# Shaping a minibinder for a bacterial GNAT family N-acetyltransferase

Our target is a bacterial GNAT family N-acetyltransferase: MIFKLDKKDKDTLNKLGAIWLNSNITTHNFIDAQYWHNNYEDVLNAFEEAEIVVYTKNGNILGFCGLVDNYIAGMFVDENERNQNIGTNLLQYLQKEKEYLSLKVYKENKKAVNFYKKNHFKIEELSEDETGNDEYTMYWKNKNKFAKQR

We start from this 93-residue minibinder: SEEQRRRARDFFRAHPDLPGELRRRIEEVLEELEAARSREEQLAIVRRAREELGRIDPRLGNYFAQEAFYVRLEMRGIDPVRLARALFEGFQQ

The predicted pose of the binder on its target:
């Protein structure tokens, strides 16, 4: 079941934070886990400012996406729930709701880049972040909404 | 702010094909942001720019959506530059 969170209480934010934390520690194991722990509270505060869409099953949050209008600030899936199309379902939900979407993803995160390409995102920009790591800006346009406005 | 100007310069560098009229519109928004007296005023300026310019070019819509998010973080006392990397890292599959 996919829906937009109306209320972001502390317990819910901590559930989101746990998914965020575990996903980053596992995916970026070459970065000291303490880095992610040090950012935890600021990340929870950022989740309060973002629109949050959750994927739930049997009352459990298995994944979520953070949005700022049309910008995907992050998309996270419980690592124990791989191969259940949670990320695809979340993204397709957003694609029904929005005229366009964008995001940034590190060039070296090839699995995420390929995931977004499979979901009809295109690379529009290559840039370097403040630490010298290359990142893509990727875009998707809703063909039905764009065409019908004419 | 200095960071808003820097992000705009990076955006222009990454989008050399951006029409000069749209570049000028962004410069005007930056001037409005520098004249703003509060973060609430900055948020209103950015939201308006997102709606108006995003209808013309989705890249500008996304740019100003990110700027609005950064303003909201700053209103909470969060430094968005220090948080940006943590927020970019999504999951695999």
């Amino acid at each position: 079941m996919i829906f937009k969170l109306d209320k972001k209480d502390k317990d819910t934010l901590n559930k989101l934070g746990a998914i965020w934390l575990n996903s980053n520690i596992t995916t970026h194991n070459f970065i000291d886990a303490q880095y992610w722990h040090n950012n935890y509270e600021d990340v929870l505060n950022a989740f309060e400012e973002a629109e949050i869409v959750v994927y739930t099953k049997n009352g459990n949050i298995l994944g979520f996406c953070g949005l700022v209008d049309n910008y995907i600030a992050g998309m996270f899936v419980d690592e124990n729930e791989r191969n259940q199309n949670i990320g695809t379902n979340l993204l397709q939900y957003l694609q029904k709701e929005k005229e366009y979407l964008s995001l940034k993803v590190y060039k070296e995160n090839k699995k995420a880049v390929n995931f977004y390409k499979k979901n009809h995102f295109k690379i529009e920009e290559l840039s370097e972040d403040e630490t010298g790591n290359d990142e893509y800006t990727m875009y998707w346009k809703n063909k039905n909404k764009f065409a019908k406005q004419r | 702010s200095e960071e808003q100007r820097r992000r705009a310069r990076d955006f222009f560098r990454a989008h050399p094909d951006l029409p000069g009229e749209l570049r000028r519109r962004i410069e005007e928004v930056l001037e409005e942001l520098e004249a703003a007296r509060s973060r609430e005023e900055q948020l209103a300026i950015v939201r308006r720019a997102r709606e108006e310019l995003g209808r013309i070019d989705p890249r500008l819509g996304n740019y100003f959506a990110q700027e609005a998010f950064y303003v909201r973080l700053e209103m909470r006392g969060i430094d968005p530059v220090r948080l940006a990397r943590a927020l970019f890292e999504g999951f695999q599959q």

Let's begin with the site. The binder's fourth helix runs past target Y71, Y100 and S102 toward the acidic pair E48 and E49. Its fifth helix lies along a largely hydrophobic surface that includes target W20, W36, V43 and M75.

All the structures and outcomes here are computed predictions, and none has been measured. Each trial is made on the current lead and compared with it.

## Trial 1: R50K, L83V, F88K

In the starting binder, R50 forms a salt bridge with target D69, L83 touches target D42 and V43, and F88 rests on target Y71. With these substitutions predicted affinity increases, and this becomes the current lead.

K50 keeps the bridge and V83 stays on D42. K88 now lies along target K104 and Y106 and pairs with E135. That charge pair plausibly explains the gain, though it is not tested alone.

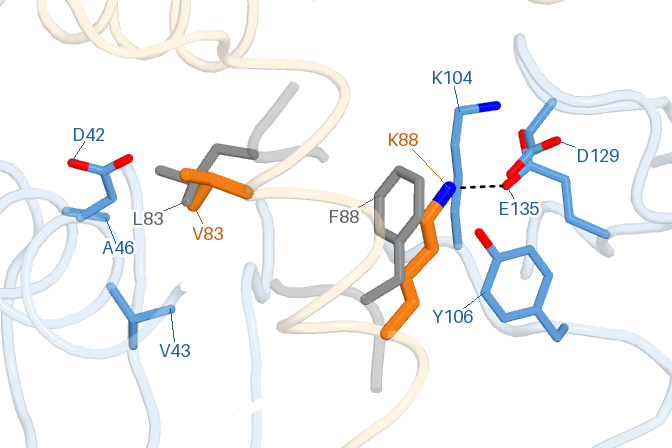
F88K and L83V near target D42, K104, Y106 and E135, with old side chains gray, new ones orange and target residues blue. Throughout, dashed lines are the polar contacts of just the one model drawn; the description keeps to bonds found in a majority of the models.

## Trial 2: Q93Y

The binder's terminal Q93 only grazes target V77, R82 and F115. Tyrosine is predicted to be harmless but no help, so the lead stays. Y93 reaches target K111 and F115 while binder F91 loses F115, perhaps an even trade.

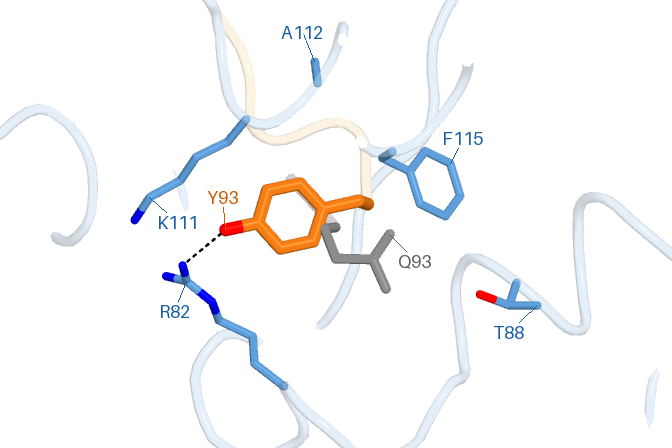
Q93Y beside target R82, K111 and F115.

## Trial 3: A86F, K88N, Q92T

Binder A86 touches target N39 and makes a backbone hydrogen bond to W20. K88 pairs with target E135, and Q92 brushes target T27 and R82. The variant scores below the current lead and is dropped.

F86 spreads over target W20, Y35 and W36, while N88 reduces the salt bridge to a hydrogen bond. The lost charge may outweigh the added packing, or phenylalanine may fit poorly.

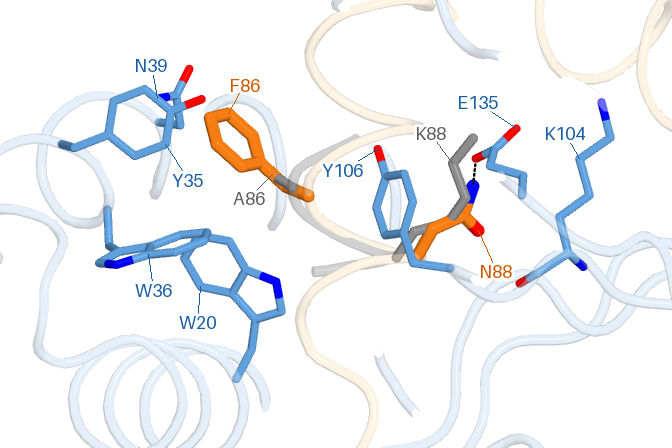
A86F and K88N among target W20, Y35, W36, K104 and E135.

## Trial 4: F69N, L87A, Q93H

Binder F69 sits against target E49 and V68, L87 rests on target F76, and Q93 is at the fringe. The set is predicted to be very harmful, and we keep the lead. No reliable complex emerges, so we can only suspect that removing two hydrophobic side chains undermines the fit.

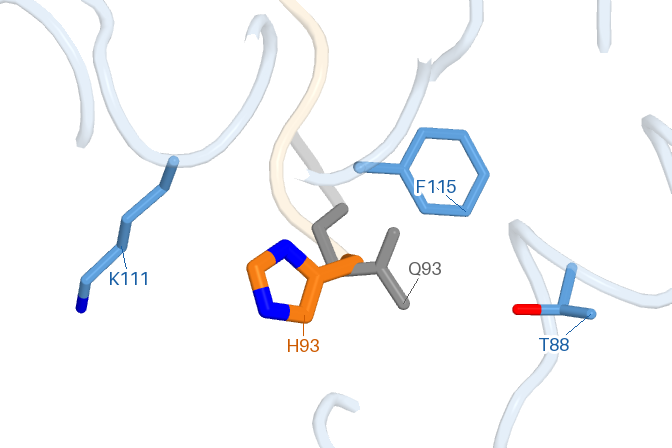
Q93H near target T88, K111 and F115.

## Trial 5: K88S, G90F, Q92R

Binder K88 bridges to target E135, the G90 backbone hydrogen-bonds to target S23 and N24, and Q92 is loosely engaged. The modelled interaction gets weaker, so nothing carries forward. All three new residues make only glancing contact, which suggests that polar interactions are given up for little return.

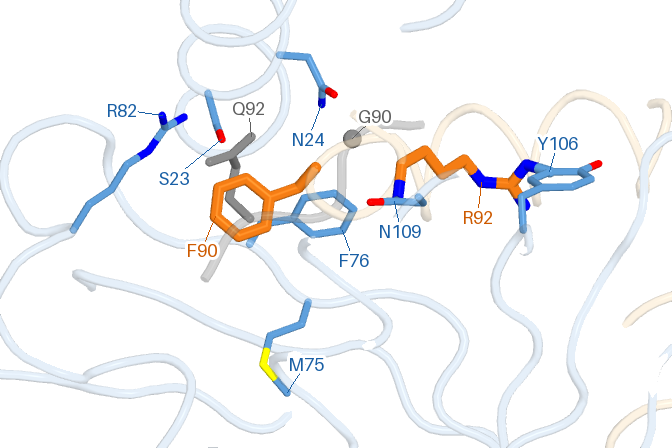
G90F and Q92R with target S23, N24, R82 and N109.

## Trial 6: E89D, G90I, F91I

Binder E89 contacts target H28, W36 and Y106, G90 bonds to target S23 and N24, and F91 nestles among target M75, A112, F115 and Y116. Predicted affinity is about unchanged, and the lead stands.

D89 retains H28 and I91 retains A112 and Y116, while I90 settles against target N24, T27 and F76. Its packing may offset what is lost.

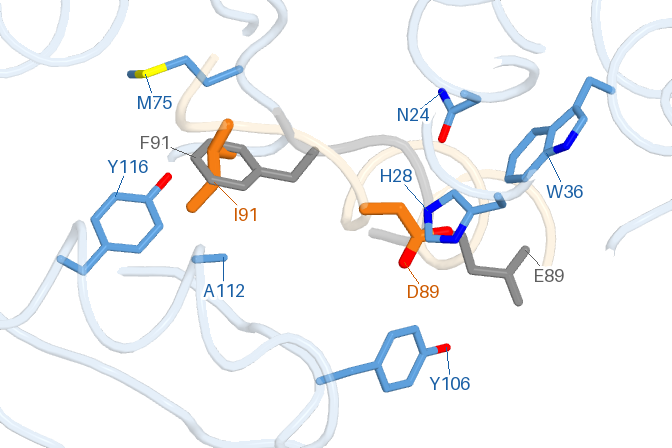
F91I and E89D near target H28, W36, M75, A112 and Y116.

## Trial 7: K50Q, R59K, V83F

Binder K50 pairs with target D69, R59 lies on target Y100 near the similarly charged K141, and V83 touches target D42. This variant is predicted to bind far worse and is set aside. Its placement is too uncertain for contacts to explain why, though a lost salt bridge or crowding at position 83 could contribute.

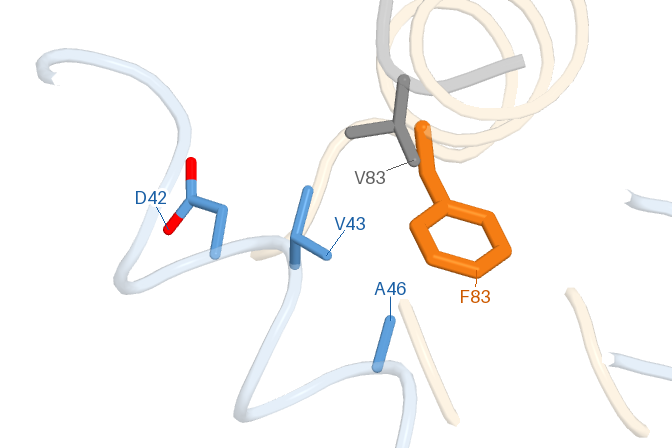
V83F beside target D42, V43 and A46.

## Trial 8: R76W, L87M, Q93A

Binder R76 hydrogen-bonds to target N45 and forms salt bridges with E48 and E49. L87 meets target F76, while Q93 hardly engages. Predicted affinity decreases sharply, leaving no dependable bound structure, and the lead is retained. Tryptophan cannot balance the acidic pair, a plausible cost, but the change at 87 may matter too.

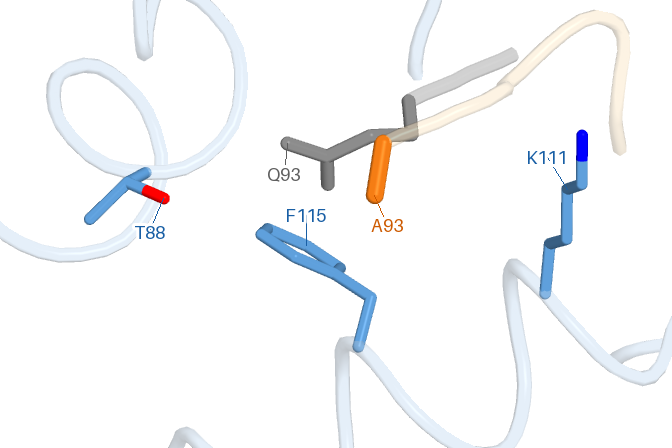
Q93A near target T88, K111 and F115.

## Trial 9: R13E

On the binder's first helix, R13 forms a salt bridge with target E125. Reversing its charge is predicted to be harmless, and the lead stays as it is. E13 finds no lasting partner, so this bridge appears dispensable.

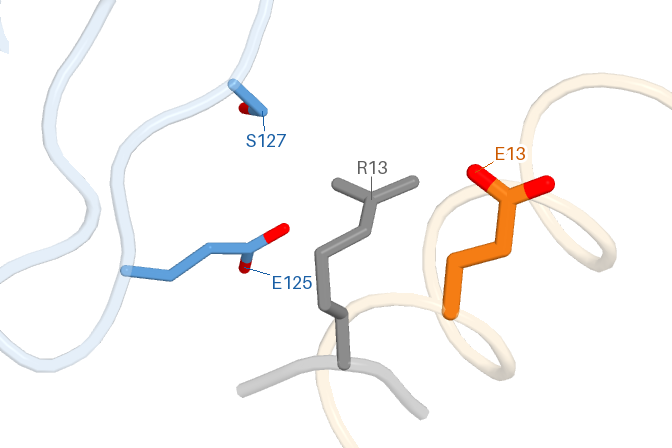
R13E beside target E125 and S127.

## Trial 10: R59Y, N62F, A86L

Recall that binder R59 sits near target K141, and A86 by target W20 and N39. Binder N62 touches target N70 and Y100 and bonds to the Y71 backbone. The modelled interaction gets stronger, and all three substitutions enter the current lead.

Y59 hydrogen-bonds to target E124 and lies against Y139 and R150. F62 contacts a target patch including Y71, S102 and T137. L86 keeps the backbone bond and fits among target W20, Y35, W36, N39 and V43. Better hydrophobic burial and relief of charge repulsion could both contribute.

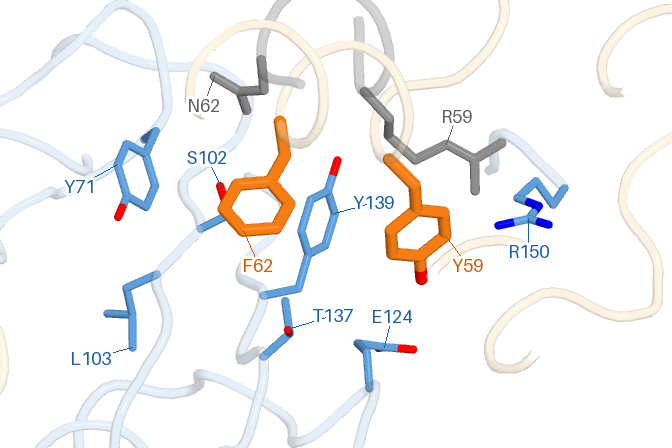
N62F and R59Y with target Y71, S102, E124, Y139 and R150.

## Trial 11: Y59R, K88E, Q93N

Binder Y59 bonds to target E124, K88 pairs with target E135, and Q93 remains peripheral. The combination is predicted to be harmful and is not kept.

R59 forms a salt bridge with E124, and N93 bonds to the backbone of target T88, but E88 puts a negative charge beside E135. Repulsion there is a likely cost, and losing K88 is common to this decline and two earlier ones.

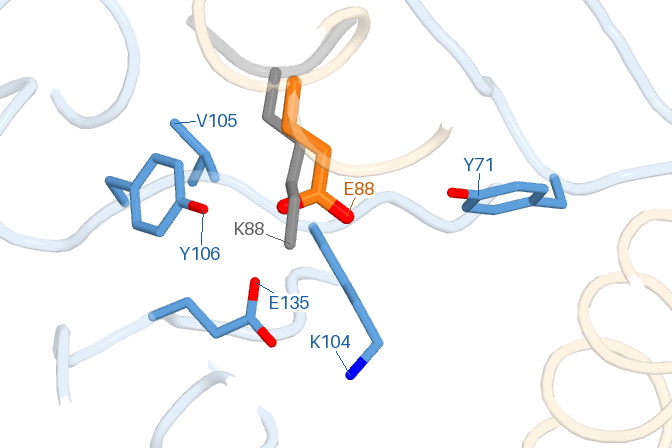
K88E near target K104, Y106 and E135.

## Trial 12: V83L, L86A, L87Y

Binder V83 skims target D42 and A46, L86 fills the aromatic patch around target W20, and L87 contacts target A73 and F76. The variant scores far below the current lead and is discarded. With no trustworthy complex to inspect, we can only infer that alanine may leave a gap, or tyrosine may be too bulky.

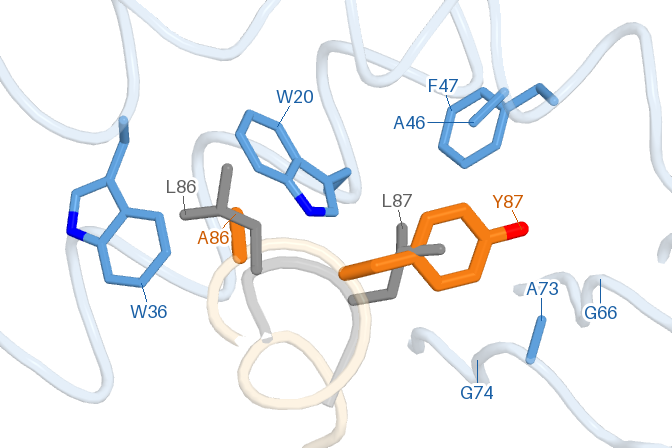
L86A and L87Y among target W20, W36, F47 and A73.

## Trial 13: L86E

Now binder L86 changes alone, in its place among target W20, Y35, W36, N39 and V43. Predicted affinity decreases greatly, so leucine stays.

E86 hydrogen-bonds to Y35 and still touches N39, but loses W20, W36 and V43. A hydrogen bond apparently cannot repay the cost of putting a charge in this hydrophobic patch.

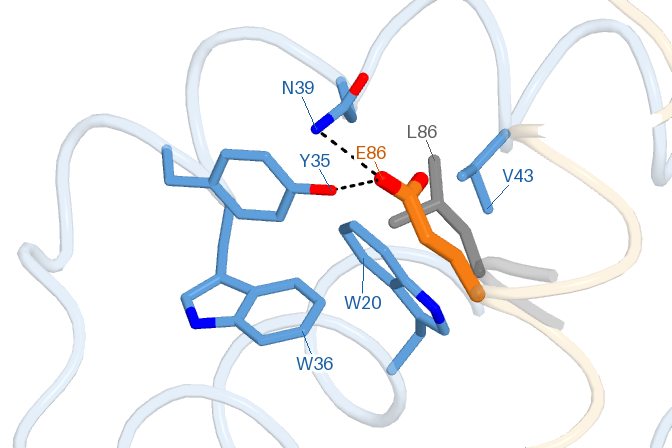
L86E with target W20, Y35, W36, N39 and V43.

## Trial 14: F69S, L73M, L87Q

Binder F69 touches target E49, V68 and A73, L73 lies on target A46 and E49, and L87 meets target A73 and F76. The modelled interaction gets much weaker, and the lead holds. The binder cannot be placed with confidence, possibly because two hydrophobic contacts turn polar at once.

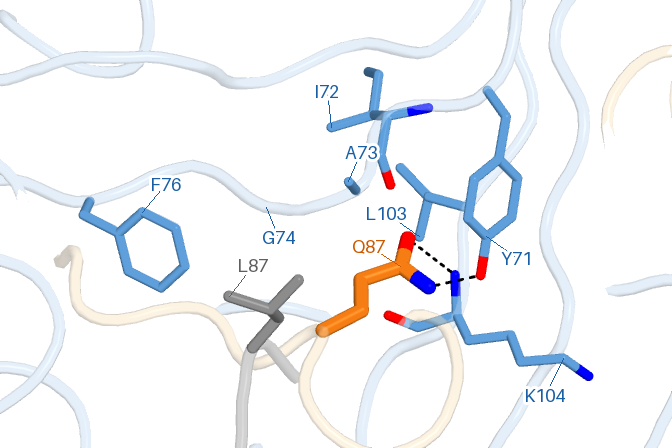
L87Q near target Y71, A73, G74 and F76.

## Trial 15: D17R, Y59G, A65S

Binder D17 has no stable partner, Y59 contacts target E124, Y139 and R150, and A65 grazes target V68, D69 and Y71. The variant scores about level with the current lead, which we keep.

Neither R17 nor G59 holds on to the target, while S65 hydrogen-bonds to D69. Either that bond compensates, or Y59 matters less than its contacts suggest.

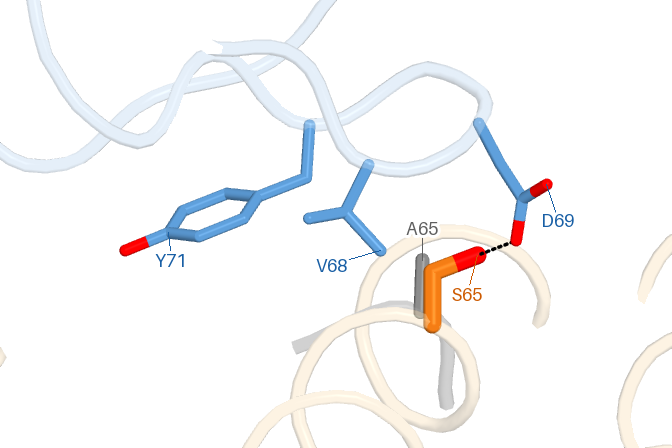
A65S beside target V68, D69 and Y71.

## Trial 16: D10F, R72K, L87G

Binder D10 touches target S127, R72 pairs with target E49, and L87 sits on target A73 and F76. The design is predicted to bind far worse and is dropped, again without a credible bound arrangement. Glycine removes the side chain and tends to destabilize helices, making L87G a reasonable suspect among the three.

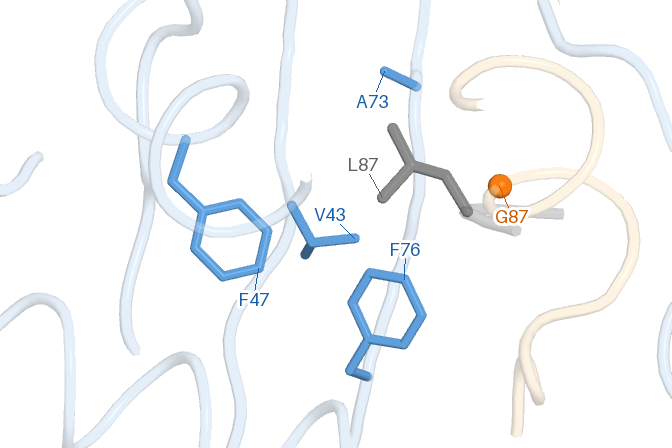
L87G among target V43, F47, A73 and F76.

## Trial 17: F62D

Binder F62 lies against target Y71, S102, L103, K104 and T137. Aspartate is predicted to be very helpful, and the variant becomes the current lead.

D62 touches target Y100 and hydrogen-bonds to S102, as the starting asparagine does. Nearby, binder P58 gains a backbone bond to target Y100 and contact with F146, and binder Y59 bonds to target K141. A small polar residue may let this end of the helix seat better than a bulky ring allows.

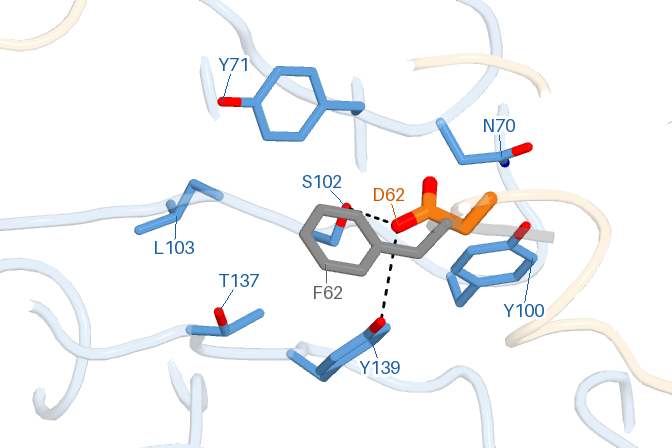
F62D with target Y71, Y100, S102 and T137.

## What this target wants from a binder

The best design overall comes from trial 17: SEEQRRRARDFFRAHPDLPGELRRRIEEVLEELEAARSREEQLAIVRRAKEELGRIDPYLGDYFAQEAFYVRLEMRGIDPVRVARLLKEGFQQ

It carries R50K, R59Y, N62D, L83V, A86L and F88K. Its complex is confidently modelled, and it is predicted to bind far better than the start.

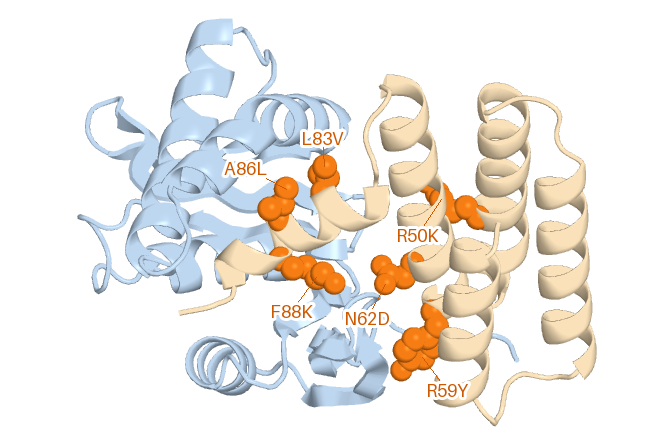
The whole final complex, with the target pale blue, the binder pale orange and side chains that differ from the start as orange spheres.

So what should we take away? The clearest lessons come from single substitutions. The predictions favor aspartate over phenylalanine at binder position 62, beside target S102, and leucine over glutamate at 86, against target W20, Y35 and W36. An acid suits one site and is costly at the other.

From grouped substitutions, and so less certainly, they favor lysine at 88, facing target E135, and leucine at 87, against target F47, A73 and F76. Every variant that replaces K88 scores lower, and every one that replaces L87 scores far lower. With the same caution, they favor keeping the binder's hydrophobic F69 and L73, and its positive K50, R72 and R76 opposite target D69, E49 and E48.

Binder positions 13, 59 and 93 look more tolerant, as does the stretch from 89 to 91 in one combination. What the predictions advise against is a bulky ring at 62, a negative charge at 86 or 88, and exchanging the leucine at 87.